# Substitutions in a nanobody against a betaproteobacterial IPT/TIG domain-containing protein

Target sequence: MNFLKLRRVVWATLFVCGTAMAAPHASVPSVATVGRPVAVTGGGFNPGALISVRVTGPGDTVSMAAVVVAADGSLTHTLVVAQDGAHRVQLLLADGSAATPELLFQATR

Starting nanobody (VHH) sequence: EVQLVESGGGLVQAGGSLRLSCVASGILVRDHVMAWYRQPPGNERDWVATIHSDLTRYADSVKGRFTVSRDNAKNTLYLQMNSLEPEDTATYYCWDMLYQIWGQGTLVTVSS

Predicted complex (target, then binder):
Amino acid sequence: MNFLKLRRVVWATLFVCGTAMAAPHASVPSVATVGRPVAVTGGGFNPGALISVRVTGPGDTVSMAAVVVAADGSLTHTLVVAQDGAHRVQLLLADGSAATPELLFQATR
Amino acid sequence: EVQLVESGGGLVQAGGSLRLSCVASGILVRDHVMAWYRQPPGNERDWVATIHSDLTRYADSVKGRFTVSRDNAKNTLYLQMNSLEPEDTATYYCWDMLYQIWGQGTLVTVSS
């Protein structure tokens, strides 16, 4: 007598919840002026999360600031750059991992 | 040159406490986003805590038991570890987020 018991197959209805949750996203103007404020804005972050804004500029110069995500999951950070040329902006979670794709802008005088 | 040197690890019984120190040179800890990580034997490095200025964040596994802090006059980052468990056994690393520099690590062993 086999112990291969009939296994009951239960049909599970898969409920697809709509696309209510967007991934974290951010943007920066593609062109900016040296010495003037540049706004980094974003949404879809966990409220209250600590986000580090790492900026890499010409000559591999680096700078960093931190911002706390607003209650609605949004963030805004203002930065000012001293050099003309290409800049890269990375938003990092508290654990050092990237929260969003890298952002790029060109600074001009 | 940026250097981070951890100390204060050792053997402790479960339920005990340790305070780890990370002395920095080449940066000011007050101005940087800094973190503690740990690597359990045979496992990947896990995030523990992050501090920037007065803002702190913790991994869920250590929240309420561990406290990250700094002494700006000594340019030193601390990790106060309370209510230690055998699962907290690891090499603990200090990390600077801006330059992505690691310290050498300090071993913490928690015995049951």
């Amino acid at each position: 007598m086999n112990f291969l018991k009939l296994r009951r197959v239960v049909w599970a209805t898969l409920f697809v919840c709509g696309t209510a949750m967007a991934a974290p996203h951010a943007s920066v103007p593609s062109v900016a002026t040296v010495g003037r404020p540049v706004a980094v804005t974003g949404g879809g972050f966990n409220p209250g999360a600590l986000i580090s804004v790492r900026v890499t500029g010409p000559g591999d110069t680096v700078s960093m600031a931190a911002v706390v995500v607003a209650a609605d999951g949004s963030l805004t950070h203002t930065l000012v750059v001293a050099q003309d040329g290409a800049h890269r902006v990375q938003l990092l979670l508290a654990d050092g991992s990237a929260a969003t794709p890298e952002l790029l802008f060109q600074a001009t005088r | 040159e940026v250097q981070l040197v951890e100390s204060g690890g050792g053997l402790v019984q479960a339920g005990g406490s340790l305070r780890l120190s990370c002395v920095a040179s080449g940066i000011l800890v007050r101005d940087h986003v800094m973190a503690w990580y740990r690597q359990p034997p045979g496992n990947e490095r896990d995030w523990v805590a992050t501090i920037h200025s007065d803002l702190t964040r913790y991994a869920d596994s250590v929240k309420g038991r561990f406290t990250v802090s700094r002494d700006n006059a000594k340019n030193t980052l601390y990790l106060q570890m309370n209510s230690l468990e055998p699962e907290d056994t690891a090499t603990y690393y200090c990390w600077d987020m801006l330059y992505q520099i690691w310290g050498q690590g300090t071993l913490v062993t928690v015995s049951s």

The target is an IPT/TIG domain-containing protein from Betaproteobacteria, possibly a single domain of it. The site combines a largely hydrophobic strand surface, including target L50, V62, M64, A66, V68 and L92, with polar S52, charged R54 and a loop from L93 to G96. The nanobody covers the strands with its CDRs, while framework residues Y37 and W47 hydrogen-bond to the loop's backbone. Numbering is sequential along each chain and follows no antibody scheme.

All structures and binding outcomes here are computed by a structure prediction model, and none is measured experimentally.

## Design 1: M97F/L98Y

Both substitutions put aromatic rings into CDR3. Binder M97 rests against target S52, M64 and L92, while L98 lies along target V62, S63 and M64 and makes a backbone hydrogen bond to R54.

The design ranks far worse than the start, which remains the parent. No reliable binding pose emerges. The rings may be too bulky, but their effects cannot be separated.

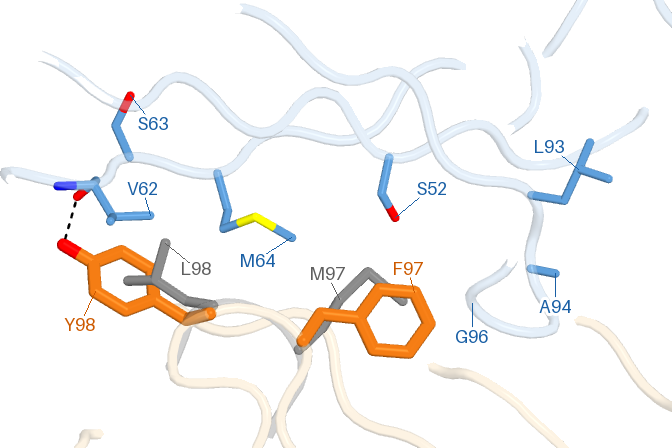
M97F/L98Y near target S52, V62, M64 and A94, with old side chains in gray, new ones in orange and target residues in blue. These views use one predicted model apiece and draw its polar contacts as dashes; only those that persist from model to model count as bonds in the text.

## Design 2: M97W

Tryptophan replaces the methionine that touches target S52, M64 and L92. This is expected to reduce affinity sharply and is dropped.

W97 still reaches target M64 but trades S52 and L92 for D95 and G96, and binder Y99 loses target V62. A flexible methionine probably fits this space in a way a rigid ring cannot.

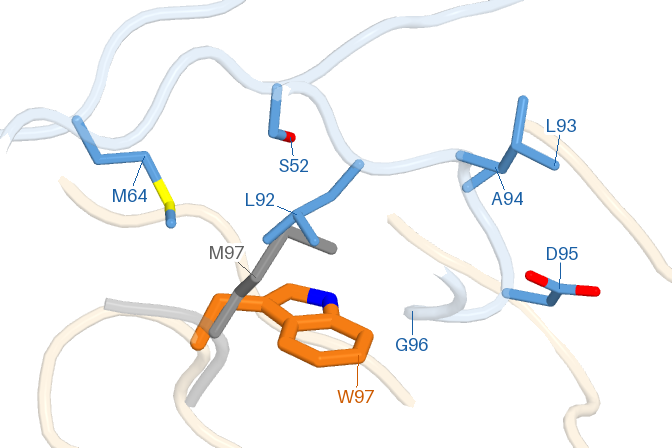
M97W with target S52, M64 and the stretch from L92 to G96.

## Design 3: H52F/L98S

In CDR2, H52 touches target A66. Its substitution comes with a shortening of binder L98, which covers target V62 through M64. The pair ranks better and becomes the parent.

F52 contacts both A65 and A66 of the target, plausibly because a nonpolar ring suits these alanines. S98 keeps the backbone bond to target R54 and the contact with M64. This design alone cannot assign credit to either substitution.

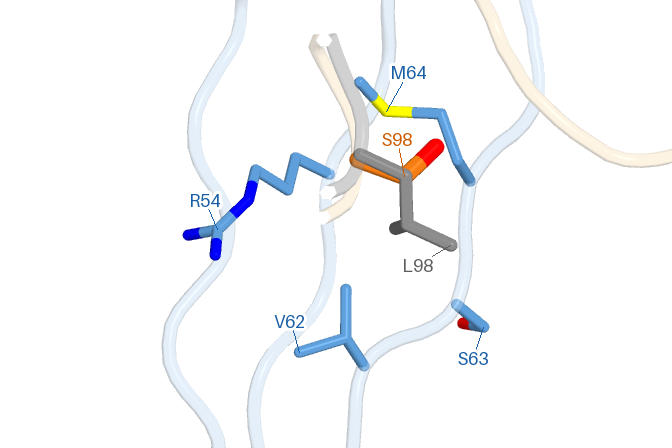
L98S beside target R54, V62, S63 and M64.

## Design 4: S98L

Leucine returns in place of the CDR3 serine that touches target M64 and bonds to R54. Predicted affinity is essentially unchanged, so the parent keeps S98.

L98 regains target V62 and S63, while binder F52 loses A65. Since this variant is simply the start plus H52F, phenylalanine likely accounts for the earlier gain, although its A65 contact seems dispensable.

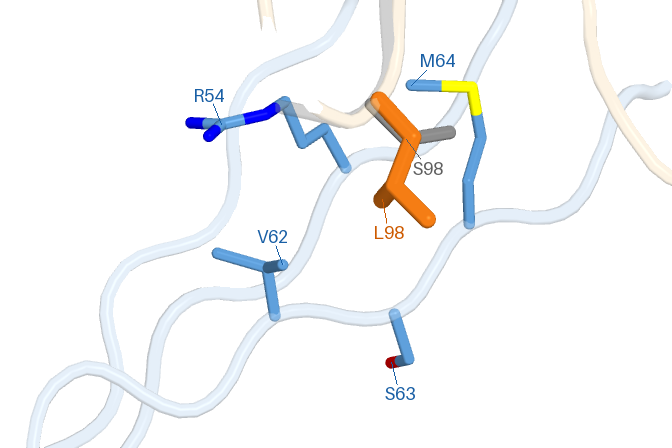
S98L with target R54 and V62 through M64.

## Design 5: T50S

T50 in CDR2 sits against target A94 and hydrogen-bonds to its backbone. Serine removes just a methyl group, yet the substitution is computed to be strongly unfavorable and is not kept.

S50 makes the same interactions, so the contacts do not explain the loss. The methyl might help orient the hydroxyl or support neighboring binder side chains.

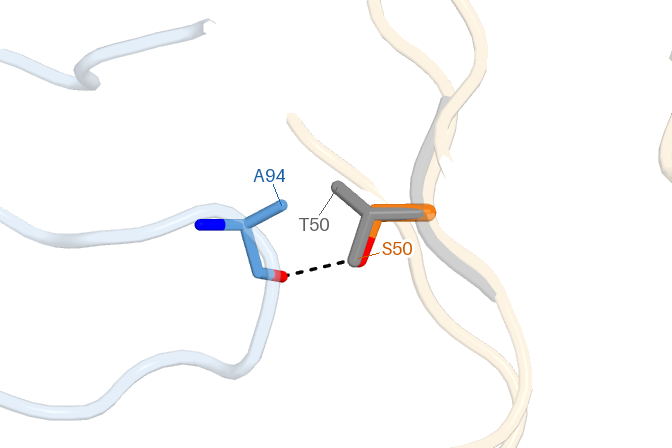
T50S at target A94, with the old binder overlaid on the new pose.

## Design 6: Y99F

This removes the hydroxyl from CDR3 residue Y99, which leans on target V62. The design ranks about level with the parent, and tyrosine stays.

F99 touches V62 too, suggesting that the ring supplies the useful contact and the hydroxyl adds little.

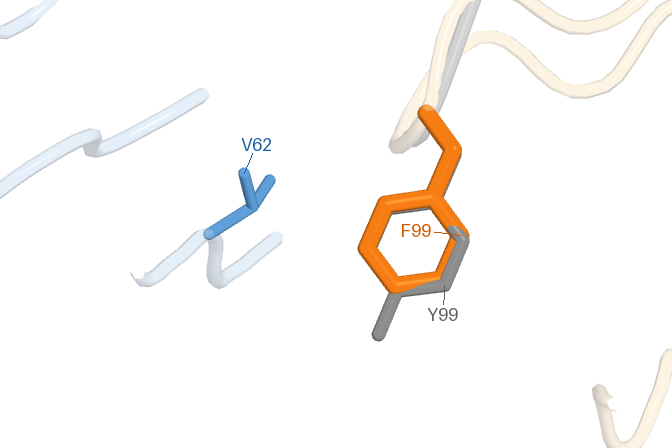
Y99F beside target V62, with the old binder superimposed on the new pose.

## Design 7: R57Y

R57 in CDR2 hydrogen-bonds to the backbone of target G48 and lies against L50 and A94. With tyrosine there, the design ranks far worse and is discarded.

The predicted complex is too uncertain to show new contacts. Tyrosine presumably cannot reproduce arginine's combination of a long, flexible stem and a charged, hydrogen-bonding tip.

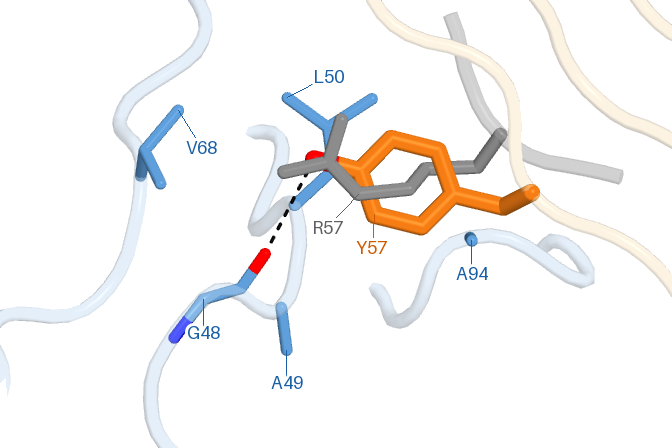
R57Y with target G48, A49, L50, V68 and A94.

## Design 8: R57K

Lysine preserves the positive charge of the arginine that meets target G48, L50 and A94. A large drop in affinity is predicted, so R57 stays.

K57 retains those interactions, including the backbone bond, and adds target A49, which leaves the drop unexplained by contacts. Charge alone appears insufficient, and the flat guanidinium group of arginine may matter.

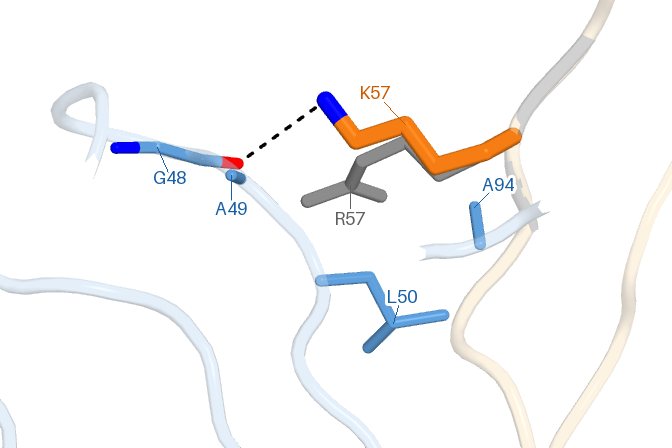
R57K near target G48, A49, L50 and A94, with the old binder overlaid on the new pose.

## Design 9: L55I

CDR2 residue L55, which nestles against target L50 and V68, changes to its isomer. The design ranks worse, and leucine is retained.

I55 has the same partners, so the contacts offer no clear cause. Branching closer to the backbone may fit this part of CDR2 less comfortably.

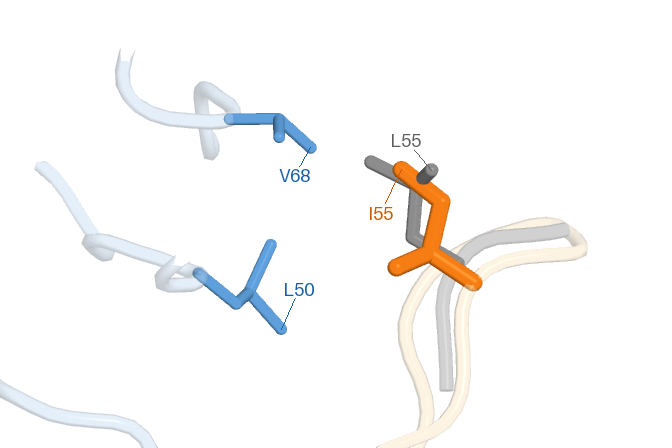
L55I against target L50 and V68.

## Design 10: H32N

Asparagine replaces H32, a CDR1 residue with no consistent target contact. The substitution is expected to enhance affinity and joins H52F/L98S in the parent.

N32 only grazes target M64. However, binder M97 recovers the target S52 contact seen in the starting design and gains a backbone hydrogen bond to R54. The benefit may be indirect, with a smaller CDR1 residue letting CDR3 settle against the strands.

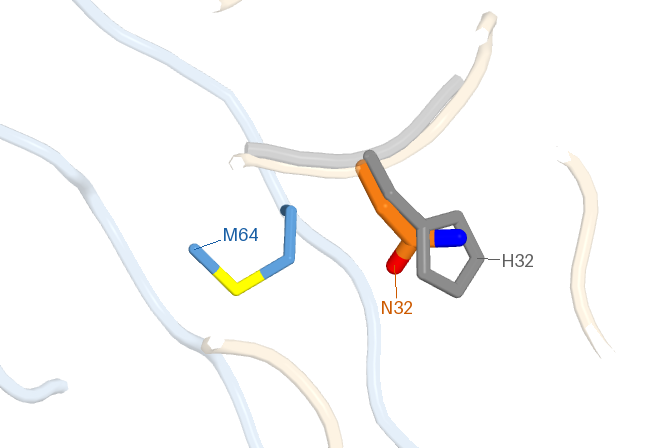
H32N near target M64.

## Design 11: R57V

A short hydrophobic side chain replaces binder R57, with its bond to target G48 and contacts with L50 and A94. This is computed to be highly unfavorable, leaving the parent unchanged.

V57 still touches L50 and A94, but the G48 bond is gone. That may contribute, though lysine keeps the bond and also fares badly.

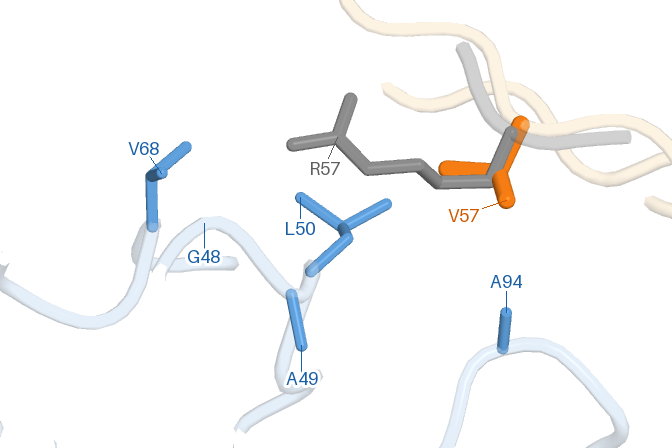
R57V among target G48, L50, V68 and A94.

## Design 12: D31E/T50S

D31 in CDR1 just brushes target M64, and binder T50 contacts A94 and bonds to its backbone. The double substitution ranks far worse, and neither change is carried forward.

E31 and S50 reproduce the old contacts, which therefore give no explanation. T50S is the likelier cause, given its result alone in an earlier parent, while the effect of D31E is unknown.

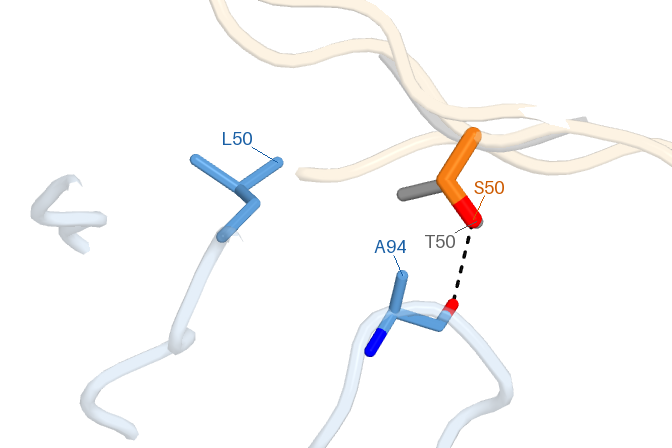
T50S with target L50 and A94.

## Design 13: F52V/S98W

Binder F52, over target A65 and A66, shrinks to valine. Binder S98, which touches target M64 and bonds to R54 through its backbone, grows to tryptophan. Together they are expected to reduce affinity greatly and are rejected.

The nanobody cannot be placed with confidence. Losing the ring at 52, crowding at 98, or both could be responsible.

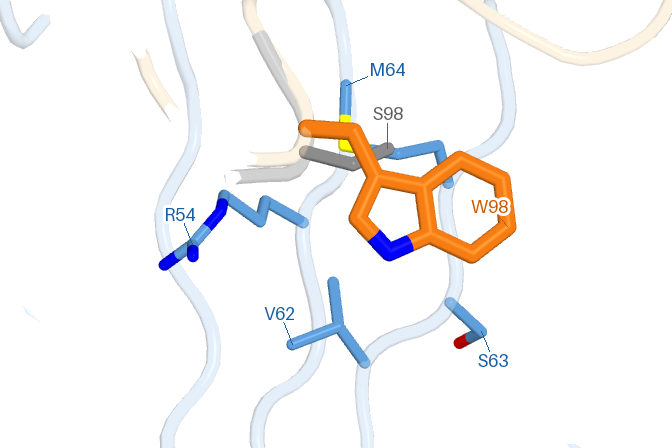
S98W alongside target R54, V62, S63 and M64.

## Design 14: R57F

Phenylalanine takes the place of the arginine spanning target G48, L50 and A94. The result ranks far below the parent, which stays as it is.

F57 instead meets target V34 and G35, outside the original site. Binder W47 loses its bond to target A94, T50 no longer rests against A94, and L55 leaves target L50. These changes suggest that the nanobody shifts, and that arginine helps hold it in position.

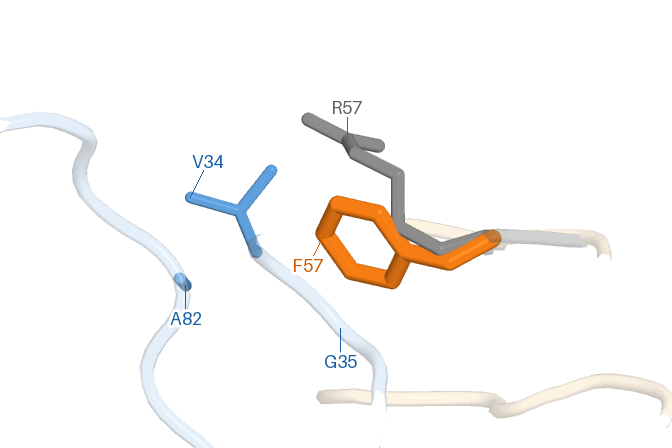
R57F with target V34, G35 and A82, with the old binder superimposed on the new pose.

## Design 15: Q100E

Q100 in CDR3 has no persistent contact with the target, and glutamate adds a negative charge at nearly the same size. The substitution is computed to be favorable, and this design becomes the parent.

E100 forms a salt bridge with target R54, while binder S98 gives up its backbone bond to that residue. The charge pair probably more than repays the lost bond.

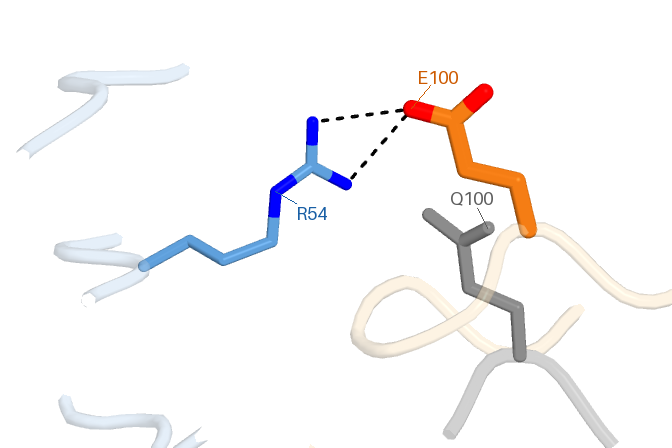
Q100E beside target R54.

## Design 16: V33H

V33 in CDR1, a hydrophobic contact for target M64, becomes a larger, polar histidine. The design ranks worse, so valine stays.

H33 touches target S52 and A94, hydrogen-bonding to S52 and to the A94 backbone, and binder F52 also picks up S52. Meanwhile, binder W95, S98 and Y99 lose target G96, M64 and V62, respectively. The new hydrogen bonds apparently do not make up for a looser CDR3.

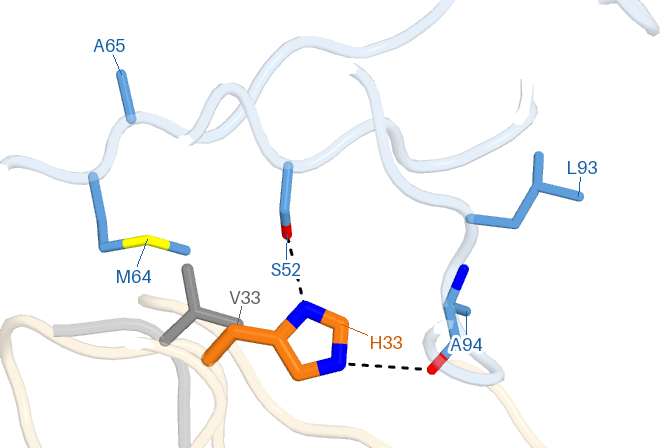
V33H among target S52, M64, A65, L93 and A94.

## The final design and what this target wants

The best design overall is design 15, which carries H32N/H52F/L98S/Q100E. It ranks far better than the start, and its interface is predicted with confidence.

Final sequence: EVQLVESGGGLVQAGGSLRLSCVASGILVRDNVMAWYRQPPGNERDWVATIFSDLTRYADSVKGRFTVSRDNAKNTLYLQMNSLEPEDTATYYCWDMSYEIWGQGTLVTVSS

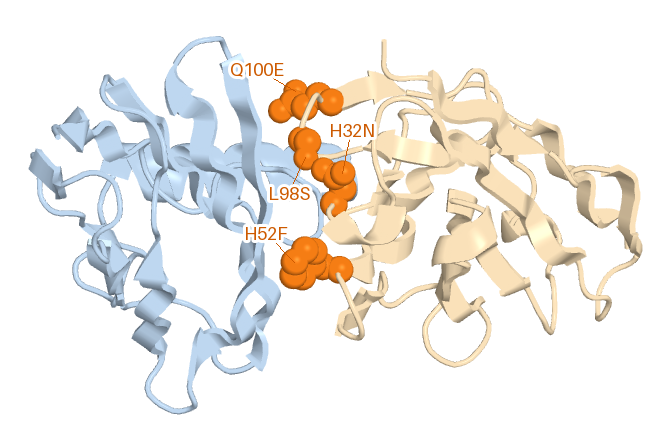
The whole final complex, with the target in pale blue, the binder in pale orange and the H32N/H52F/L98S/Q100E side chains as orange spheres.

The predictions favor nonpolar cover for the target's strands: binder V33 on M64, F52 across M64 to A66, L55 on L50 and V68, and a flexible M97 among S52, M64 and L92. Either tyrosine or phenylalanine at binder position 99 serves target V62, and position 98 accepts serine or leucine. The target's loop is held by hydrogen bonds from binder Y37, W47 and T50 to its backbone, with W95 against G96.

Among the polar positions, the predictions favor arginine at 57 reaching the target G48 backbone, glutamate at 100 opposite target R54, and asparagine over histidine at 32, probably for an indirect effect on CDR3.

They disfavor bulky aromatics at 97, histidine at 33 and every tested replacement of R57. Aromatics at 98 are suspect, though they appear only alongside other substitutions. Even the conservative T50S, L55I and R57K are expected to reduce affinity while keeping their contacts, so this site seems to select for exact side-chain shape in CDR2.